The target is a ParB/Sulfiredoxin domain-containing protein from Actinomycetota.

Target sequence: MVAMVDFMSLEEQVDKDFTVARRRAWLRGLVRRVWGKAGGGKLLAFQEMRRSLGASGGIARGRSTVELERIVGSDGKSDWFDERFMPLRGLSRERWKRIDRALRLGAELPPVSLYKLGDAYFVRDGHHRVSVARFHGAEWIDAEVTEFWSPRAPEAPAPAREHPTGAATALAL

Starting minibinder: SIEATKRMLREVERVIAEGEARKARRAALRAAGLGGVPDPVTAATDNYLGINDEDLKLLRKIRKRLKEILRELRAAEDDNQ

A model of the two together, with the target as the first chain:
């Protein structure tokens, strides 16, 4: 008889997840500092990119499913996460754990808010949801997208590939 | 800097010691025959910390390299006195 099913509580699972996520960021930072180039591993700052490219006005593109690997920066909070959105020392563990708990319970998380500039996306709101989704190995995330245009950036691609939205995408870990 | 390197070395050594202690506790439980079937908390403890055997091997290499860096920095400081 298997009497060992689910002896670790949800809170223990969620607490372990955060610990592992923090250690991934810590290990990656150590390897980079010992054998890599200094200064790598930072999220791009949206406001700096917007200014340098002369980007203007955001156009609401509505809801879509976005590949997590295209999310390369954020509007604020860039010192809370490493370049893969794993939590750094300054991040509130309780907010990260709350999102992780909801995902593990199968709750449908609300879409994140992203800025799009060229082929890259920047998190406006929902940084913890992006981090938790990446931790679980999700390829896609539901997003509300606001696209900025720049005469110096490539033409924004047509919104041709929308993926199914909802909790199933977050659980495809 | 010497102080930054010392801080990193202390943190790496703390994590290594924590991983080794958890492995030792699991081995002691197995040797005592107290849990032919692993306790989920005990079995998940090594995985819970996120440090597996590969991570421990990497951390030992990092520790070695940090000790080398510290020696080099101290030698350079002595040459400047």
């Amino acid at each position: 008889m298997v009497a060992m099913v689910d002896f670790m509580s949800l809170e223990e699972q969620v607490d372990k997840d955060f610990t592992v996520a923090r250690r991934r960021a810590w290990l990656r930072g150590l390897v980079r500092r010992v054998w890599g180039k200094a200064g790598g591993g930072k999220l791009l700052a949206f406001q700096e990119m917007r200014r340098s490219l002369g980007a203007s006005g955001g156009i609401a593109r509505g809801r879509s499913t976005v590949e997590l690997e295209r999310i390369v920066g954020s509007d604020g909070k860039s010192d809370w996460f490493d370049e893969r959105f794993m939590p750094l020392r300054g991040l509130s563990r309780e907010r990260w754990k709350r999102i992780d708990r909801a995902l593990r319970l199968g709750a449908e998380l609300p879409p994140v808010s992203l800025y799009k500039l060229g082929d890259a996306y920047f998190v406006r709101d929902g940084h913890h949801r992006v981090s938790v989704a990446r931790f679980h190995g999700a390829e896609w995330i539901d997003a509300e997208v606001t696209e900025f245009w720049s005469p110096r950036a490539p033409e924004a691609p047509a919104p041709a590939r929308e993926h199914p939205t909802g909790a199933a995408t977050a659980l495809a870990l | 800097s010497i102080e930054a390197t010392k801080r990193m070395l202390r943190e790496v050594e703390r994590v290594i010691a924590e991983g080794e202690a958890r492995k030792a506790r699991r081995a002691a439980l197995r040797a005592a025959g107290l849990g032919g079937v692993p306790d989920p908390v005990t079995a998940a403890t090594d995985n819970y910390l996120g440090i597996n055997d590969e991570d421990l091997k990497l951390l030992r290499k990092i520790r070695k390299r940090l000790k080398e860096i510290l020696r080099e920095l101290r030698a350079a400081e002595d040459d400047n006195q």

All structures and outcomes here are computed predictions that have not been checked by measurement.

The first mutant is p.Glu20Arg + p.Leu29Ala + p.Ile62Leu. In the starting design, our initial template, Ile62 on helix 2 rests against target Leu30 and Trp35, while Glu20 and Leu29 on helix 1 make no lasting contact. Should these edits be adopted, the target is predicted to be held far more weakly. No reliable bound arrangement emerges. The site may prefer isoleucine's branching, though the other edits could also be responsible.

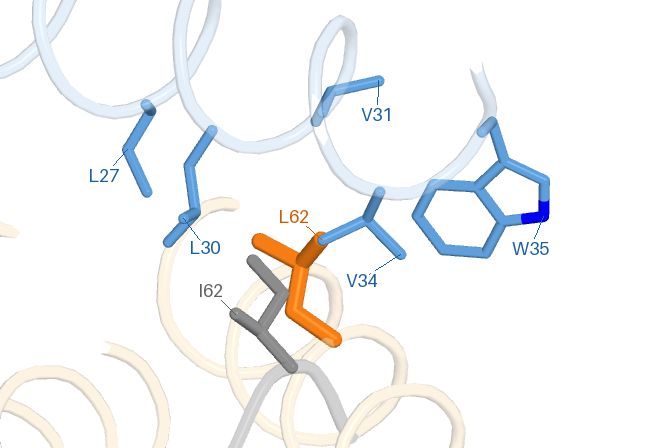
Binder p.Ile62Leu near target Leu30, Val34 and Trp35, with the old side chain gray, the new one orange and target residues blue. Here and below, any dashes link polar atoms that lie close in one sampled model; the text goes by what most predictions agree on, which may be fewer bonds.

The binder is changed by p.Met8Phe + p.Val15Trp + p.Glu18Tyr, all on helix 1. Met8 lies against target Leu30 and Arg33, Val15 meets target Trp26, and Glu18 has no steady partner. What follows for predicted binding is severe impairment. The binder can no longer be placed with confidence, perhaps because three added aromatic rings crowd the helix.

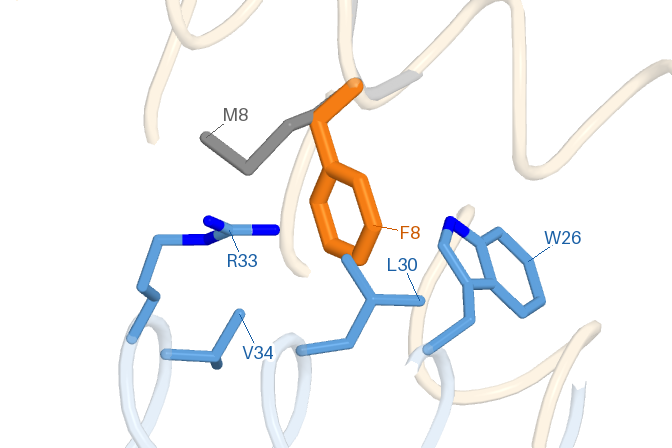
Binder p.Met8Phe, overlaid on the template's pose, near target Trp26, Leu30, Arg33 and Val34.

Next, p.Asp55Ser + p.Ile62Leu + p.Leu66Ser alters helix 2, where Asp55 touches target Leu27, Ile62 touches target Leu30 and Trp35, and Leu66 touches target Val34. The modelled interaction suffers badly, and no dependable complex remains. The serines plausibly remove too much packing surface, but their effect cannot be separated from that of binder Leu62.

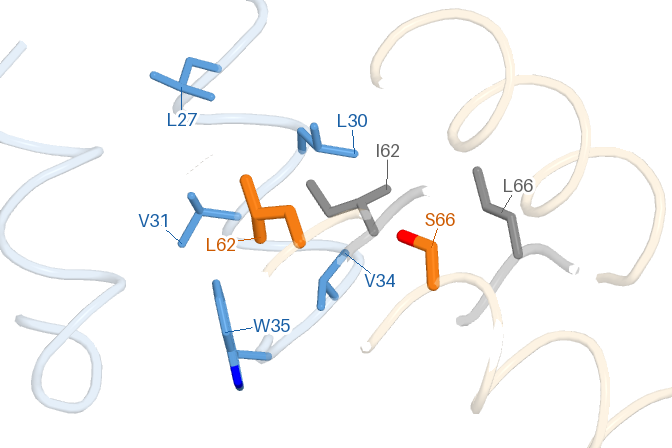
Binder p.Ile62Leu + p.Leu66Ser beside target Leu30, Val34 and Trp35.

In p.Ile51Lys + p.Arg65Gln, the residues replaced are loop Ile51, which leans on target Arg23, and Arg65, which leans on target Val34. Predicted binding under these edits is greatly impaired. The new contacts are too uncertain to read, though a lysine beside target Arg23 would be expected to trade nonpolar packing for charge repulsion.

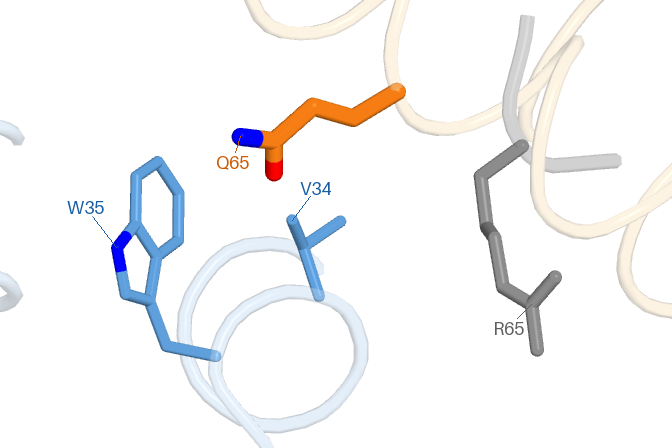
Binder p.Arg65Gln beside target Val34 and Trp35.

With p.Glu11Arg + p.Val12Leu + p.Ile51Gln, the contacts in play are Glu11 with target Trp26, Val12 with target Trp26 and Leu30, and Ile51 with target Arg23. Computed against the template, the outcome is strongly negative for binding. There is no trustworthy docking to inspect. Charge reversal near an arginine-rich target helix, extra bulk at binder position 12 and a more polar loop are all possible causes.

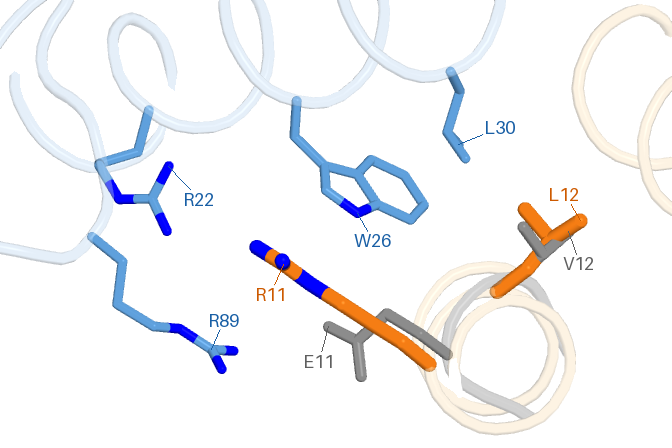
Binder p.Glu11Arg + p.Val12Leu, overlaid on the template's pose, near target Arg22, Trp26, Leu30 and Arg89.

Now take p.Glu11Leu + p.Leu49Ala + p.Ile51Gln + p.Leu59Phe. Glu11 and Leu59 both meet target Trp26, and Leu59 also meets target Leu27. In the loop, Leu49 grazes target Thr19 and Arg23, and Ile51 rests on that arginine. On a quick pass, the set seems to hurt predicted binding a great deal. The binder's placement becomes uncertain, possibly because several neighbors of target Arg23 and Trp26 change shape at once.

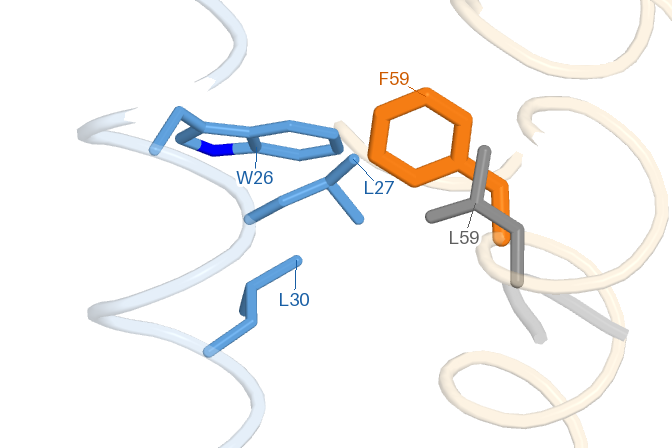
Binder p.Leu59Phe, overlaid on the template's pose, near target Trp26, Leu27 and Leu30.

The mutant p.Glu18Lys + p.Leu59Lys + p.Ile62Leu replaces noncontacting Glu18 along with Leu59 and Ile62, which between them cover target Trp26, Leu27, Leu30 and Trp35. Should it be adopted, the expected hold on the target will be far weaker. No convincing complex forms. Binder Lys59 is a reasonable suspect, since burying a charge against nonpolar side chains is costly.

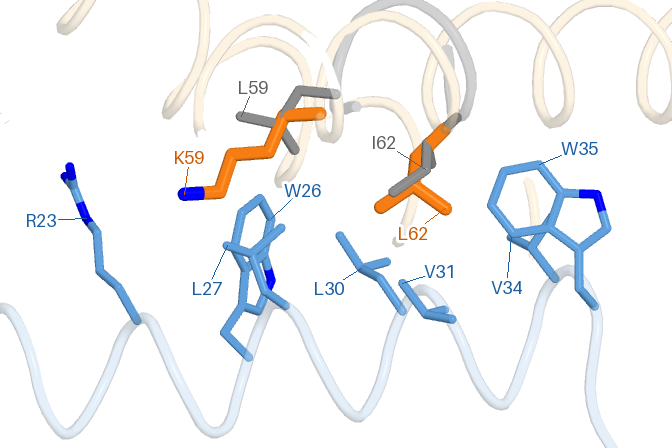
Binder p.Leu59Lys + p.Ile62Leu, overlaid on the template's pose, near target Trp26, Leu27, Leu30 and Trp35.

The binder is next changed by p.Asn47Asp + p.Tyr48Thr + p.Leu66Trp. Asn47 has no regular partner, Tyr48 brushes target Thr19, and Leu66 sits on target Val34. What follows is a large impairment of computed binding, with no settled position for the binder. Tryptophan may be too bulky beside target Val34, although the loop edits are not ruled out by this mutant.

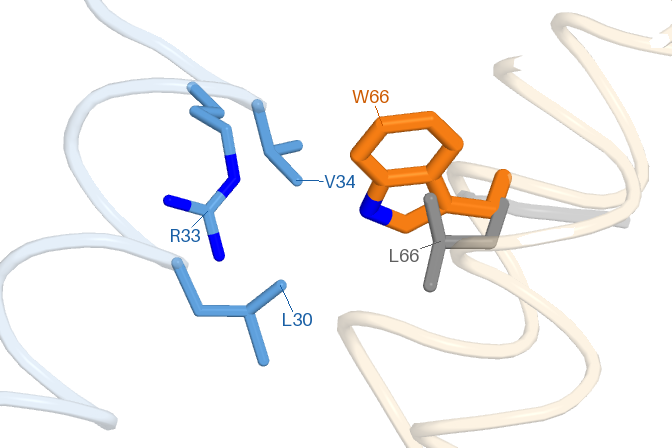
Binder p.Leu66Trp beside target Leu30, Arg33 and Val34.

In p.Pro40Trp + p.Ile51Glu + p.Ile62Phe, loop Pro40 starts without a contact, Ile51 on target Arg23, and Ile62 on target Leu30 and Trp35. The predicted interaction suffers heavily. Glutamate could in principle pair with the arginine, but there is no reliable structure to show it. Losing the fit of both isoleucines may outweigh any such attraction.

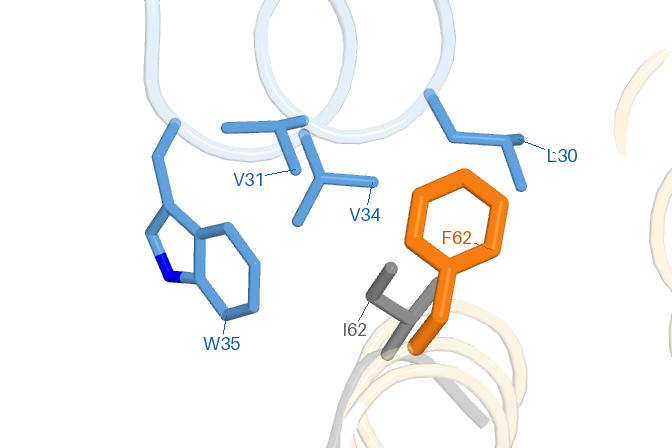
Binder p.Ile62Phe, overlaid on the template's pose, near target Leu30, Val31, Val34 and Trp35.

For p.Pro40Glu + p.Lys61Leu + p.Arg65Lys, the old Lys61 lightly touches target Trp35, Arg65 lies on target Val34, and Pro40 has no partner. Modelled binding under these edits is impaired. Binder Lys65 still reaches target Val34, while Glu40 and Leu61 make no steady contact. The long original side chains may cover this end of the target helix better.

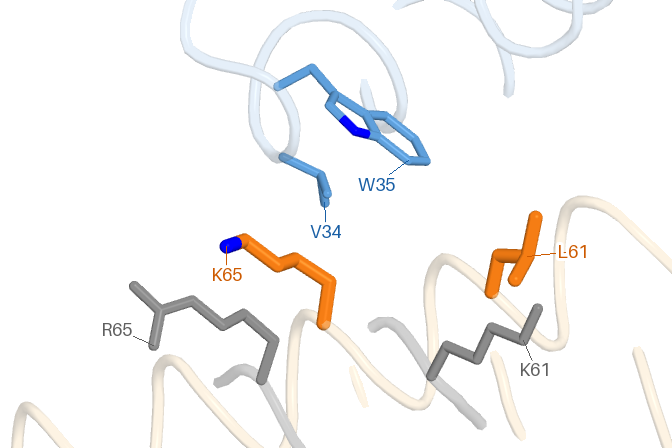
Binder p.Lys61Leu + p.Arg65Lys beside target Val34 and Trp35.

Then comes p.Tyr48Glu + p.Gly50Phe + p.Ile62Phe. Tyr48 skims target Thr19, Gly50 has no stable contact, and Ile62 fits against target Leu30 and Trp35. Computed against the template, the result is sharply negative for binding, and the bound geometry is unresolved. Phenylalanine may overfill the space at binder position 62, or the loop may need glycine's backbone freedom.

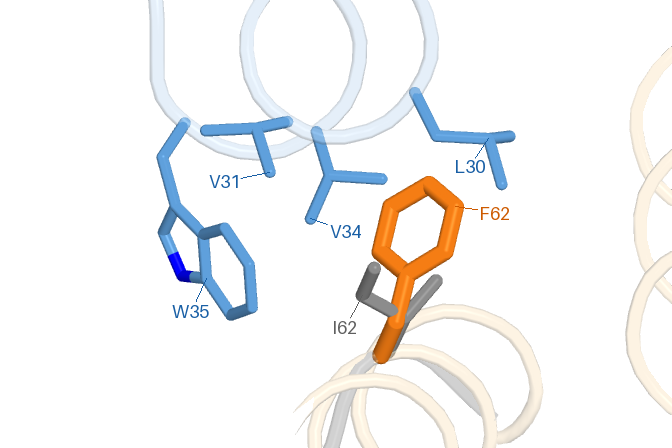
Binder p.Ile62Phe, superposed on the template's pose, with target Leu30, Val34 and Trp35.

The mutant p.Val41Pro + p.Asn47Asp, still built on the starting design, replaces two loop residues that have no steady contact with the target. At a glance, it seems to help predicted binding, and it becomes the template. Binder Asp47 forms a salt bridge with target Arg89, while Pro41 remains without a partner. The charge pair is an appealing explanation, but proline may also help by stiffening the loop. The earlier loss with p.Asn47Asp therefore probably reflects its companion edits.

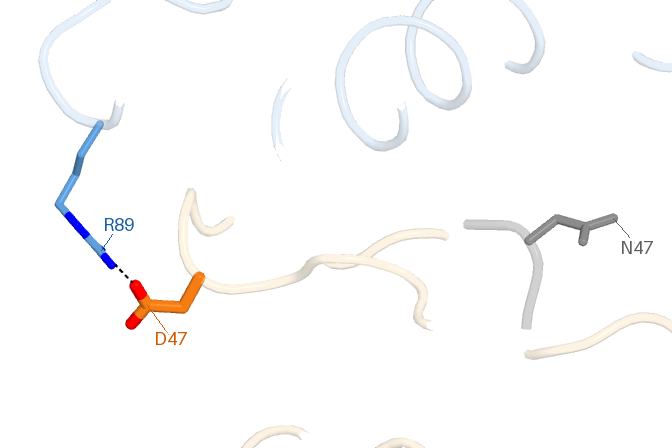
Binder p.Asn47Asp beside target Arg89, with the earlier binder overlaid on the mutant's pose.

In p.Val15Asn + p.Thr42Asp + p.Ala44Pro + p.Arg60Tyr, Val15 starts against target Trp26 and Ala44 just reaches target Arg93, while Thr42 and Arg60 have no lasting contacts. Should these edits be adopted, the target is predicted to be held more tightly, so all four are carried forward. Binder Asn15 keeps the contact with target Trp26, Asp42 settles on target Thr19, and Pro44 makes a backbone hydrogen bond with target Arg93. Binder Tyr60 stays free, but Leu49 now packs against target Arg23 and Lys61 against target Trp35. A better seated loop may explain the gain, though no single edit can be credited.

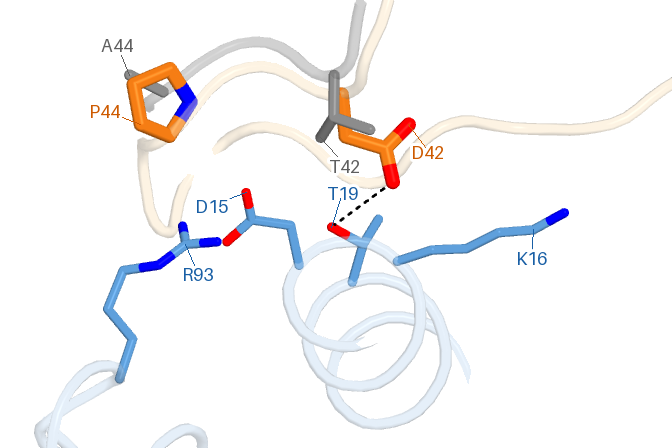
Binder p.Thr42Asp + p.Ala44Pro near target Asp15, Lys16, Thr19 and Arg93.

The binder is then changed by p.Ala43Val + p.Leu58Phe. Ala43 grazes target Arg93, and Leu58 nestles against target Val31 and Trp35. What follows for modelled binding is impairment, so the template stands. Binder Phe58 keeps leucine's partners, but Val43 has none. Binder Ile51 gains target Trp26, while Asp55 loses target Leu27 and Lys61 loses target Trp35. The larger side chains may shift the interface rather than fill it better.

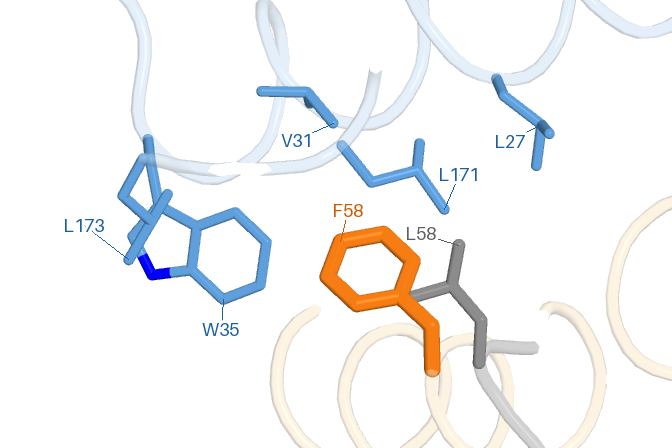
Binder p.Leu58Phe among target Leu27, Val31, Trp35, Leu171 and Leu173.

Of the residues replaced in p.Leu29Arg + p.Leu66Ala + p.Arg74Glu, only Leu66 has a steady contact, with target Val34. The predicted interaction benefits, and this mutant becomes the template. Binder Ala66 only brushes target Val34, and Arg29 and Glu74 have no partners. Elsewhere, binder Ala4 gains a backbone hydrogen bond with target Arg33, Met8 reaches target Val34, and Asp55 meets target Arg23, although Asp46 loses a salt bridge with target Arg93. The smaller alanine may let the helices settle closer, but the other edits could contribute.

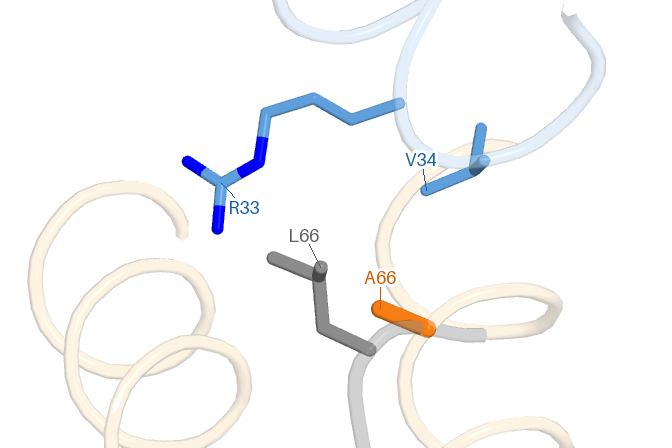
Binder p.Leu66Ala beside target Arg33 and Val34.

The pair p.Ile51Trp + p.Lys61Met replaces residues resting on target Arg23 and Trp35, respectively. Computed binding under these edits is severely impaired. Binder Trp51 touches both target Arg23 and Trp26, Met61 hardly reaches target Trp35, and Asp55 comes off target Leu27. The bulky ring may displace helix 2, though these modest contact changes do not fully explain so large a loss.

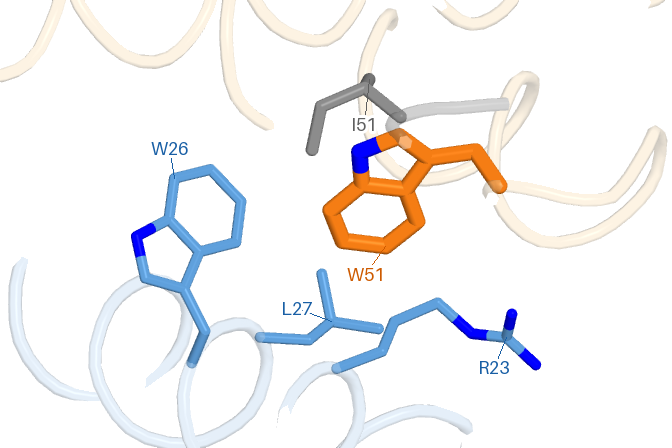
Binder p.Ile51Trp beside target Arg23, Trp26 and Leu27.

Consider p.Met8Glu + p.Glu11Tyr + p.Leu58Phe. In the template, Met8 covers target Leu30, Arg33 and Val34. Binder Glu11 packs against and hydrogen bonds to target Trp26 and forms a salt bridge with target Arg89, while Leu58 only skims target Leu27, Val31 and Trp35. Computed against the template, the outcome is strongly negative for binding. No credible complex remains, plausibly because a charge enters a largely nonpolar patch while a well-paired charge is removed.

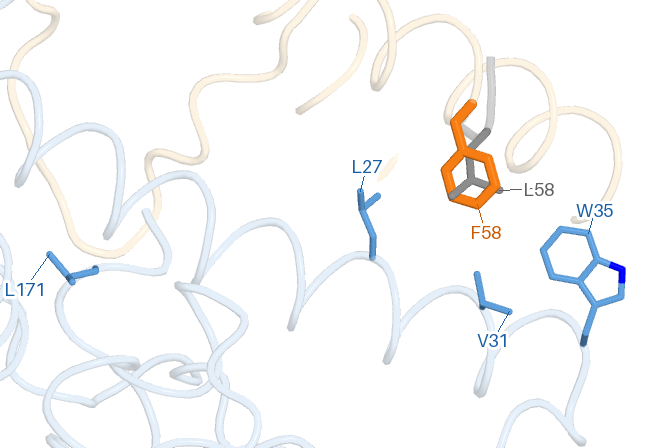
Binder p.Leu58Phe near target Leu27, Val31, Trp35 and Leu171.

The mutant p.Ala24Lys + p.Arg26Leu + p.Asp79Ala changes three helical binder residues with no steady target contact. On a quick pass, it seems about neutral for predicted binding, and the template is kept. The new residues also lack partners, which probably explains the result. Binder Asp55 loses target Leu27 here too, suggesting that this loss alone does not account for the earlier setbacks.

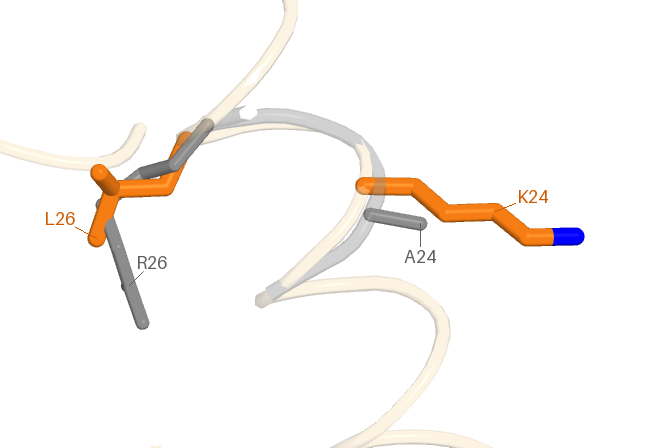
Binder p.Ala24Lys + p.Arg26Leu, with the earlier binder overlaid on the mutant's pose and no target residue close enough to draw.

The best design overall carries p.Val15Asn + p.Leu29Arg + p.Val41Pro + p.Thr42Asp + p.Ala44Pro + p.Asn47Asp + p.Arg60Tyr + p.Leu66Ala + p.Arg74Glu. It is predicted to bind far better than the start, and its interface is modelled with confidence.

Its sequence: SIEATKRMLREVERNIAEGEARKARRAARRAAGLGGVPDPPDAPTDDYLGINDEDLKLLYKIRKRAKEILRELEAAEDDNQ

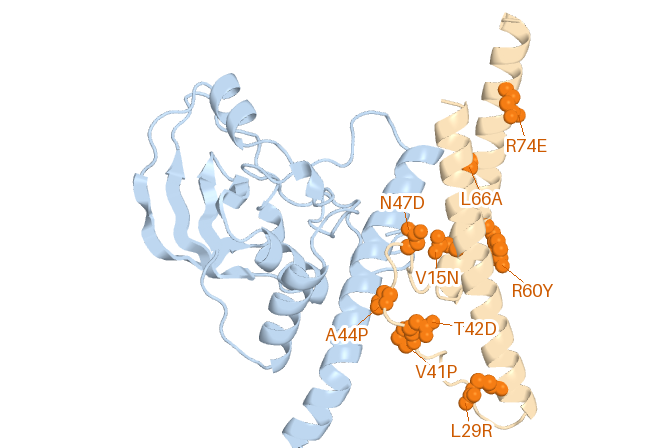
The whole final complex, with the target pale blue, the binder pale orange and side chains that differ from the start as orange spheres.

The predictions favor a binder that covers the target's nonpolar stripe of Trp26, Leu27, Leu30, Val34 and Trp35 with moderately sized aliphatic side chains, here binder Met8, Val12, Leu59, Ile62 and Ile69. Long binder Lys61 and Arg65 lie over target Trp35, with Arg65 also hydrogen bonding to the backbone of target Val34. Binder Ala4 adds a backbone hydrogen bond with target Arg33. Asparagine is accommodated at binder position 15, and alanine is enough at 66.

Beside that stripe, the predictions favor acidic partners for the target's arginines: binder Glu11 and Asp47 for target Arg89, and binder Asp55 for target Arg23. In the binder's loop, Tyr48 rests on target Thr19, while Leu49, Gly50 and Ile51 hold target Arg23 through packing and backbone hydrogen bonds. Prolines at binder positions 41 and 44 may help shape that loop, although neither is among the main final contacts.

The changes to avoid are aromatic bulk at binder positions 8, 51, 58, 59, 62 and 66, charges at 8 and 59, and replacement of Glu11, Ile51 or Ile62, even by leucine in the last case. All of these come from mutants with several edits, so they are predicted tendencies rather than isolated effects.